The starting design is a 64-residue minibinder with no reliably predicted way of sitting on its target, a nucleotide-binding protein of the UspA family from Lactobacillaceae.

Target sequence: MAQQHYTNILVPVDGSVQAELALKKAVALAQQSEHAHVDLLNVLRINHYGFYASGSMPGDVIHDLAQDATAYLTSLVETTRAATGFKELAIHVRFGNPKTVIAHEFVADHHNDLIVLGATGMSAVARMVEGSVTAYVSRMANIDVFVVRTDTTGAPIDTKQVVAKNREQPKLP

Starting binder sequence: MKYIKKVNKKELEKVLKKFGAVMNPNISLEIKEYGNGKKDEEIIVSLIFKDEESYKEVMEKVFK

All structures and effects described here come from computation, and none from experiment. Each candidate makes its swaps in the binder that is the best design so far and is compared with it.

## Position 9

Lys9 lies in the binder's first helix, with no contacts that can be assigned. What happens when p.Lys9Gln removes its positive charge?

The candidate ranks lower and is set aside. Its placement remains uncertain, so contacts cannot explain the drop.

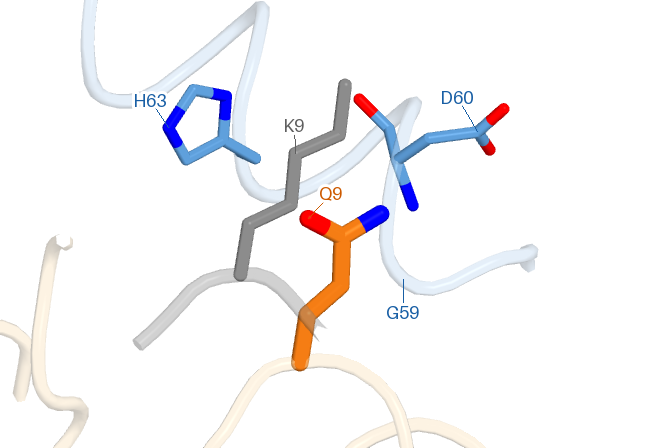
The p.Lys9Gln swap, with the old side chain in gray, the new one in orange and target Gly59, Asp60 and His63 in blue. Throughout, dashed lines are the polar contacts of just the one model drawn; only those that persist from model to model count as bonds in the text.

## Positions 29 and 33

Leu29 and Glu33, neither with known partners, belong to the binder's second strand. How does the design fare when p.Leu29Lys adds a charge and p.Glu33Val removes one?

Computed binding goes down, and the starting design stays. No dependable interface emerges, and the effects of the two swaps cannot be separated.

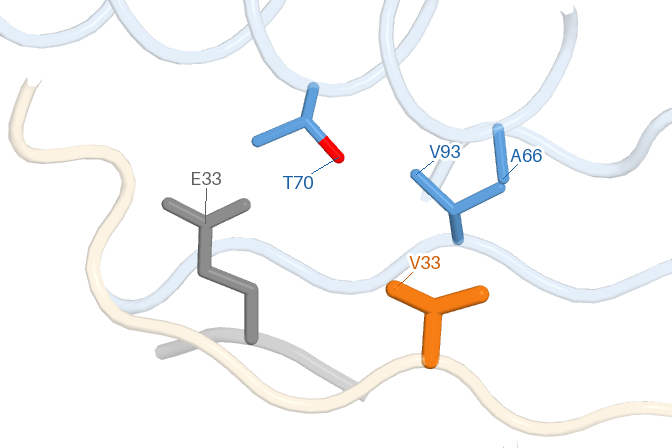
The p.Glu33Val swap near target Ala66, Thr70 and Val93, with the old binder overlaid on the new pose.

## Proline at position 31

Binder Ile31 shares that strand, and its contacts are equally unclear. What does p.Ile31Pro do?

The swap is predicted to be damaging and is dropped. The binder still has no settled position. Proline lacks a backbone NH and often disturbs strands, which may be the trouble here.

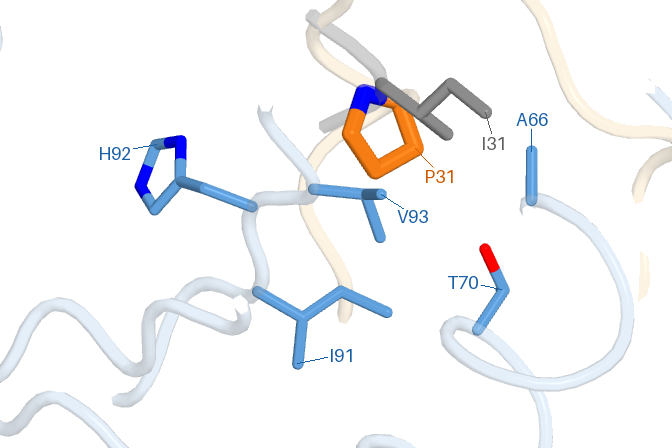
The p.Ile31Pro swap beside target Ala66, Thr70, Ile91, His92 and Val93.

## Proline at position 30

Next door in the binder's strand, Glu30 has no established target partner. Does exchanging its acid for a rigid ring, p.Glu30Pro, change the ranking?

This candidate ranks below the starting design. There is no trustworthy pose to interpret, though proline may again distort the strand.

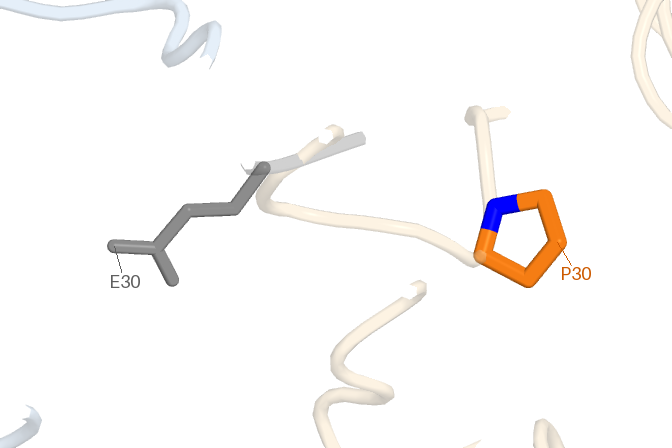
The p.Glu30Pro swap, with the old binder overlaid on the new pose and no target residue near enough to draw.

## Glycine at position 31

Binder Ile31, still without defined contacts, has a branched hydrophobic side chain. What follows when p.Ile31Gly removes it?

The swap is expected to reduce affinity and is not kept. Placement stays unresolved. Glycine, like proline, generally suits a strand less well than isoleucine, which could account for both results at this position.

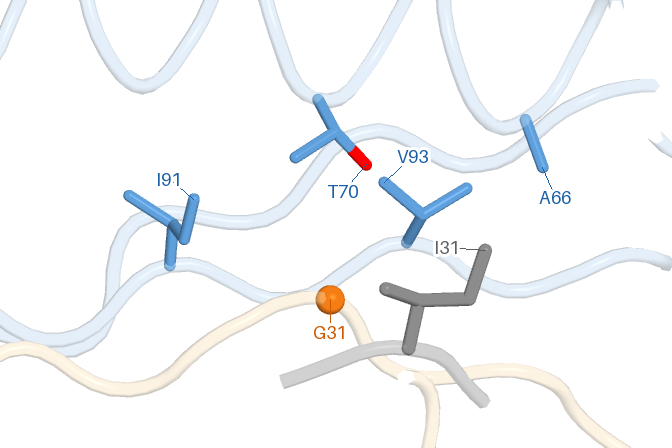
The p.Ile31Gly swap with target Ala66, Thr70, Ile91 and Val93.

## Positions 4 and 22

Neither Ile4, in the binder's first strand, nor Val22, in its first helix, can be placed against the target. What comes of shortening one with p.Ile4Val and charging the other with p.Val22Lys?

Together they lower computed binding, so both are discarded. The model offers no reliable contacts to show why, or which swap matters.

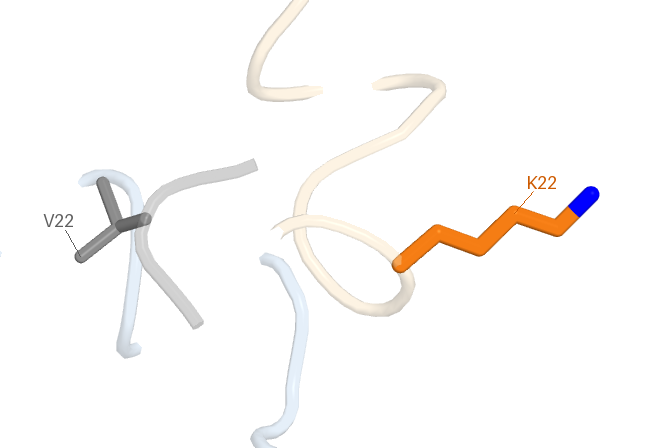
The p.Val22Lys swap, with the old binder superimposed on the new pose and no target residue within drawing range.

## Position 29

Leu29, in the binder's second strand, still has no assignable partner. How does an aromatic replacement, p.Leu29Phe, compare?

It ranks lower, leaving the starting design in place. The pose is too uncertain to reveal what the larger ring does.

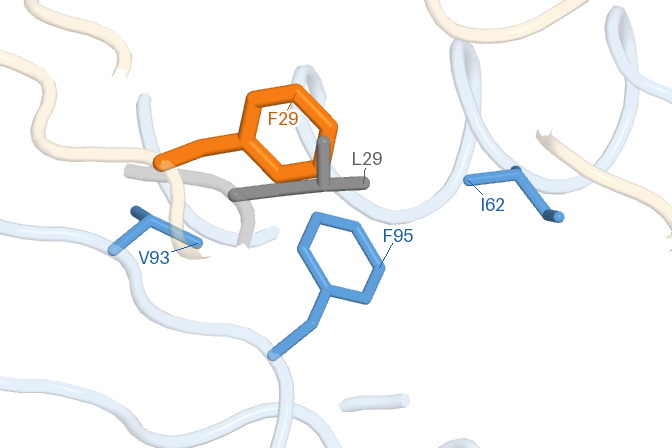
The p.Leu29Phe swap near target Ile62, Val93 and Phe95.

## Position 33

Glu33 gives the same binder strand a negative charge with no known partner. What is the effect of a hydrophobic side chain here, p.Glu33Ile?

Computed binding goes up sharply, and this becomes the best design so far. The binder now has a well-defined pose: its Ile33 rests against Thr70 in a target helix and forms a backbone hydrogen bond with Ile91 in a target strand.

Isoleucine favors strand geometry and avoids the cost of burying a charge, so it probably helps the two strands pair. Valine has similar properties, but its earlier appearance alongside p.Leu29Lys may have masked any benefit.

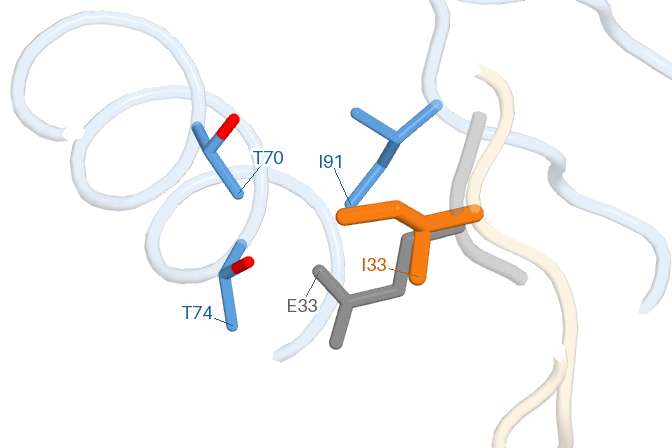
The p.Glu33Ile swap with target Thr70, Thr74 and Ile91.

## Position 35

Gly35, in the loop after the binder's second strand, hydrogen-bonds through its backbone to target Arg81. What happens when p.Gly35Asp puts an acid there?

The candidate ranks far lower, and glycine stays. Asp35 forms a salt bridge with target Arg81, but packing disappears between binder Met23 and target Ile62, binder Glu30 and target His110, and binder Tyr34 and target Leu89. The loop may need glycine's flexibility for the wider interface to seat, a loss that a local charge pair would not repay.

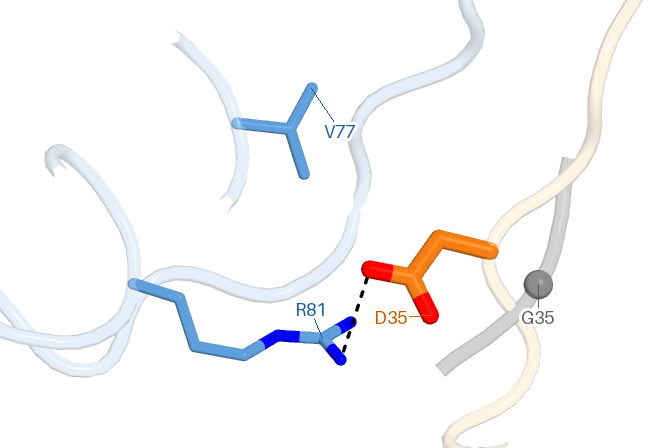
The p.Gly35Asp swap beside target Val77 and Arg81.

## Positions 30 and 35

Binder Glu30 reaches several target residues: it hydrogen-bonds to His92 and His110, forms a salt bridge with Arg94, lies against Arg94, Phe106 and His110, and approaches the like-charged Asp109. Binder Gly35 has its backbone bond to target Arg81. How does p.Glu30Asp combine with p.Gly35Asp?

The pair is predicted to be strongly damaging and is rejected. Binder Asp30 keeps only the packing against target Arg94, while Asp35 again pairs with target Arg81. Binder Ile33 gains packing with target Ile91, but binder Tyr34 loses its contacts with target Glu88 and Leu89. Aspartate looks too short to reach glutamate's partners, although its share is unclear because p.Gly35Asp alone already causes a large drop.

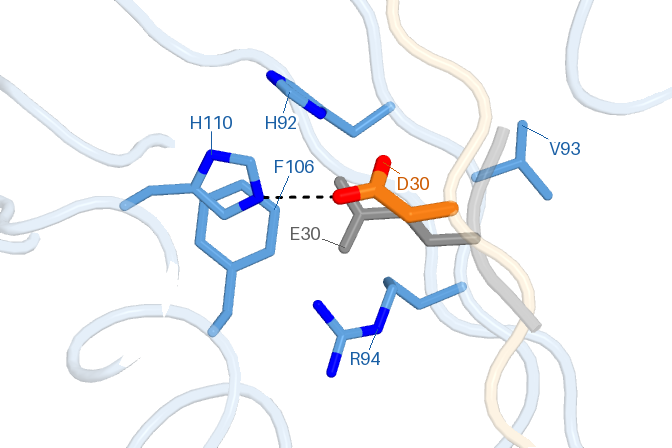
The p.Glu30Asp swap among target His92, Val93, Arg94, Phe106 and His110.

## Serine at position 32

Lys32, on the binder's pairing strand, leans against target His92. What does the small, neutral side chain of p.Lys32Ser change?

The swap is expected to enhance affinity and is carried forward with Ile33. Ser32 both touches and hydrogen-bonds to target His92, and binder Tyr34 now meets that ring too. In exchange, binder Glu30 and Tyr34 lose hydrogen bonds to target His92 and Glu88, respectively, and binder Ile33 leaves target Thr70. A short hydroxyl side chain plausibly suits the histidine while making room for the tyrosine.

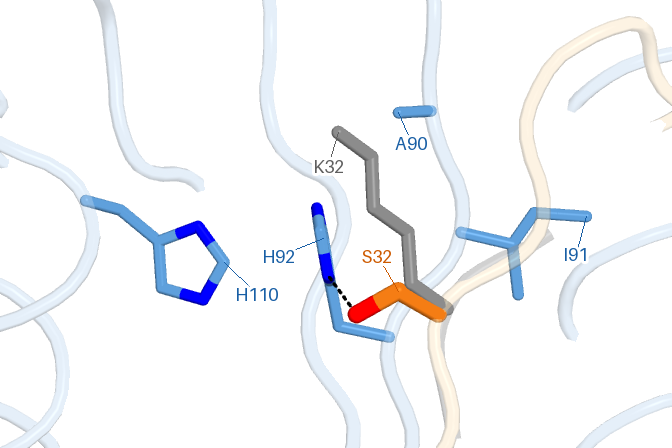
The p.Lys32Ser swap with target Ala90, Ile91, His92 and His110.

## Proline at position 32

Binder Ser32 now holds target His92 through packing and a hydrogen bond. Where does p.Ser32Pro leave the design?

Computed binding falls steeply, so serine remains. The binder can no longer be placed with confidence. Proline removes the hydroxyl and constrains the backbone, probably upsetting the strand pairing on either side.

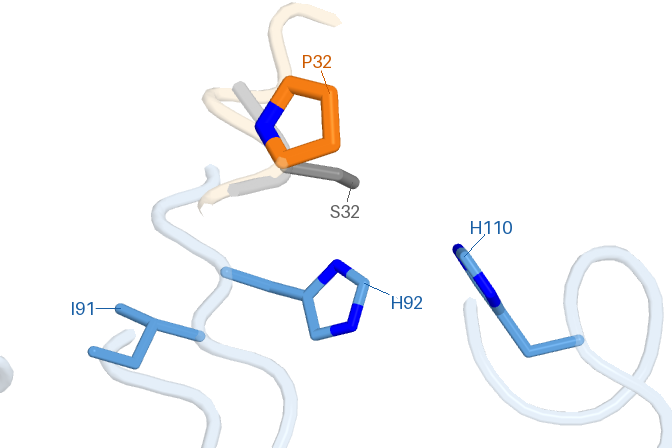
The p.Ser32Pro swap near target Ile91, His92 and His110.

## Valine at position 31

Binder Ile31 is hydrogen-bonded, backbone to backbone, with target Val93. Does trimming one carbon with p.Ile31Val matter?

The swap is predicted to be tolerated, with no clear gain, and Ile31 is retained. Val31 makes the same backbone bond. Given the earlier proline and glycine results, a preference for strand geometry seems more important here than exact size.

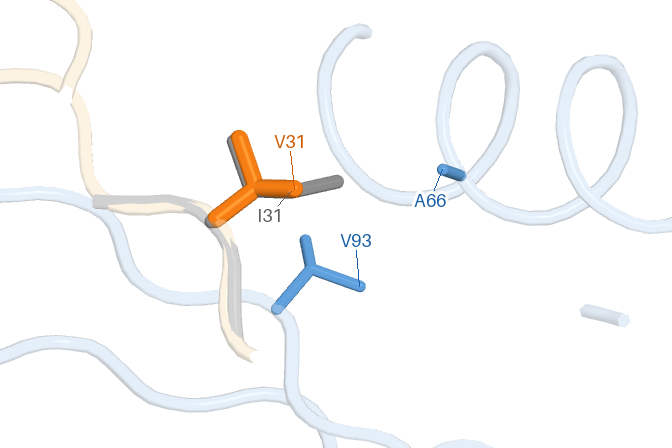
The p.Ile31Val swap beside target Ala66 and Val93.

## Positions 19 and 36

Phe19, in the binder's helix, only grazes target Ile62. Binder Asn36, in a loop, touches target Val77 and hydrogen-bonds to the backbone of target Leu89. What results from p.Phe19Met with p.Asn36Val?

The candidate ranks far higher, and both swaps join the best design so far. Met19 still just brushes target Ile62, whereas Val36 nestles against target Thr74 and Ile91 and bonds through its backbone to target Arg81. Elsewhere, binder Ser28 gains a hydrogen bond to target Arg94, and binder Glu30 is no longer close to target Asp109. Nonpolar packing by valine is a plausible contributor, but neither swap is tested alone.

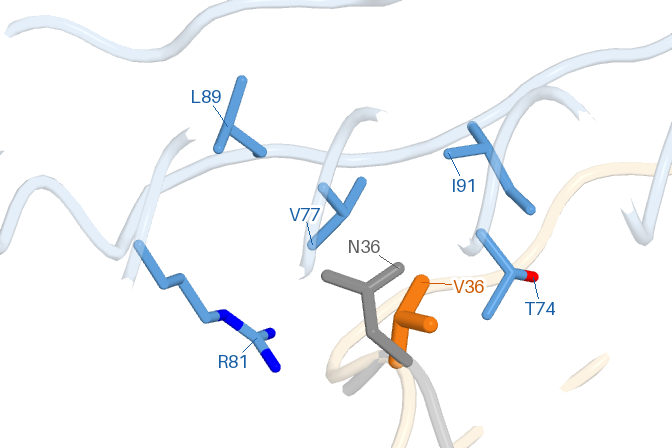
The p.Asn36Val swap among target Thr74, Val77, Arg81, Leu89 and Ile91.

## Positions 23 and 36

In the binder's loops, Met23 contacts target Ile62, and Val36 contacts target Thr74 and Ile91. What does enlarging both, through p.Met23Tyr and p.Val36Ile, do?

Computed binding is essentially unchanged, and neither swap is adopted. Tyr23 spreads across target Ile46, Tyr52, Ile62 and Phe95. Ile36 trades target Thr74 for Val77 while keeping target Ile91 and Arg81 as partners. The contacts do not explain why the broader packing brings no net gain.

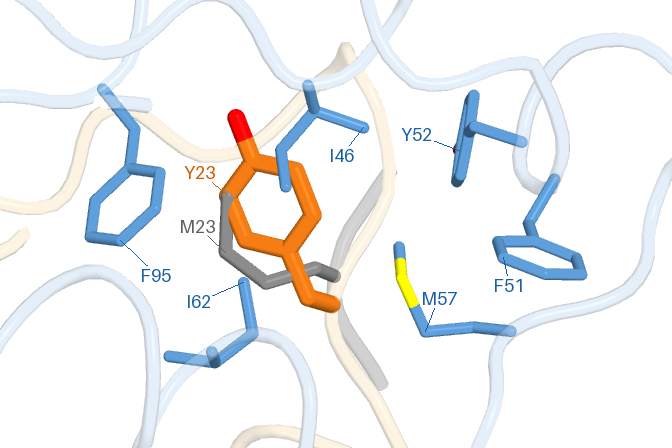
The p.Met23Tyr swap with target Ile46, Phe51, Tyr52, Met57, Ile62 and Phe95.

## Position 48

Ile48, on the binder's third strand, makes glancing contact with target Arg94 and Asp109. How does p.Ile48Val fare?

It ranks about level with the best design so far, which keeps isoleucine. Val48 has no consistent target contact, suggesting that this position contributes little to the interface.

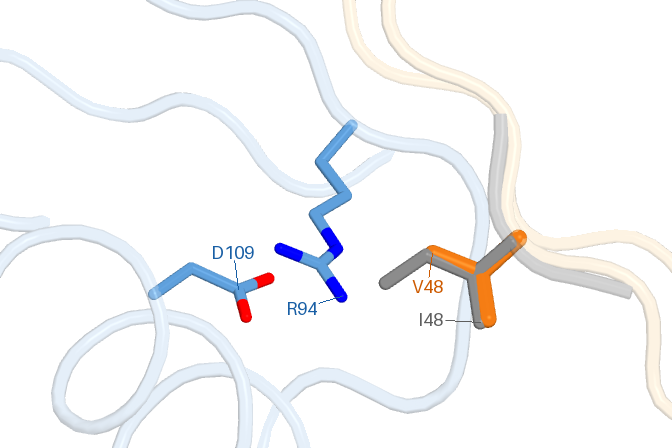
The p.Ile48Val swap near target Arg94 and Asp109.

## Positions 20 and 33

Gly20, in the binder's helix, skims target Ser56, Met57 and Ile62, while binder Ile33 meets target Ile91 through packing and a backbone bond. What is the effect of p.Gly20Ser with p.Ile33Leu?

The pair is predicted to be roughly neutral and is not carried forward. Ser20 hydrogen-bonds to the backbone of target Val61 and Ile62 and rests against the latter. Leu33 preserves both interactions with target Ile91 and also touches target Thr70. Position 33 appears to accept another aliphatic side chain, though the two swaps could offset each other.

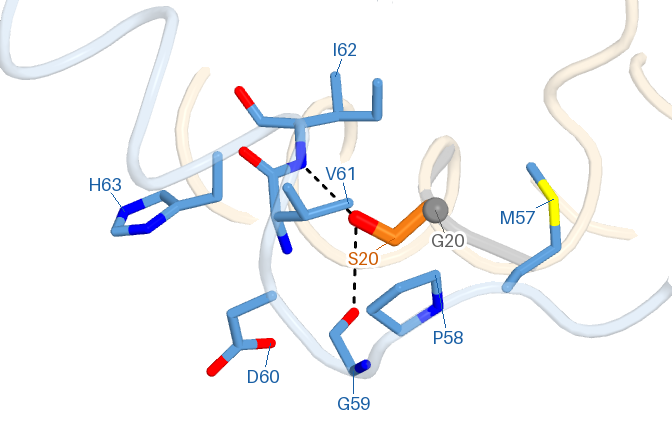
The p.Gly20Ser swap beside the target stretch from Met57 to His63.

## What this target wants

The best design overall carries p.Phe19Met, p.Lys32Ser, p.Glu33Ile and p.Asn36Val. It ranks far higher than the start and has a confidently predicted interface.

Final binder sequence: MKYIKKVNKKELEKVLKKMGAVMNPNISLEISIYGVGKKDEEIIVSLIFKDEESYKEVMEKVFK

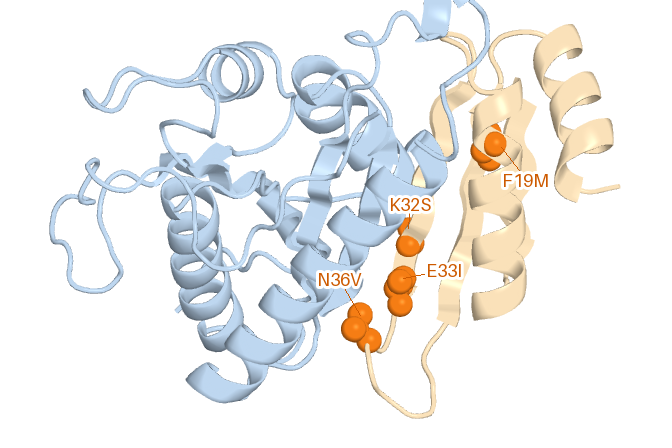
The whole final complex, with the target in pale blue, the binder in pale orange and side chains that differ from the start as orange spheres.

The predictions favor a binder that pairs strand to strand with the target, joining the backbones of binder Leu29, Ile31 and Ile33 to target Phe95, Val93 and Ile91, respectively. Along this binder strand, they favor an aliphatic residue at 33, isoleucine or valine at 31, and serine at 32 for target His92. Glutamate at 30 has the reach to engage target Arg94 and His110.

Around the strand, the favored design sets a small hydrophobic residue at 36 against target Thr74 and Ile91, a choice assessed only together with binder Met19. Binder Glu13, Leu16 and Lys17 gather at target His63, binder Met23 and Pro25 cover target Ile62 and Tyr52, and binder Lys2 forms a salt bridge with target Asp109.

The predictions argue against proline at binder positions 30 to 32, glycine at 31, glutamate at 33 and aspartate in place of Gly35. Phenylalanine at 29 also ranks lower, though it is tried only without a settled pose. Extra contacts at 20 or 23 bring no computed gain in the combinations tried, so preserving the strand pairing appears to deserve priority over adding contacts around it.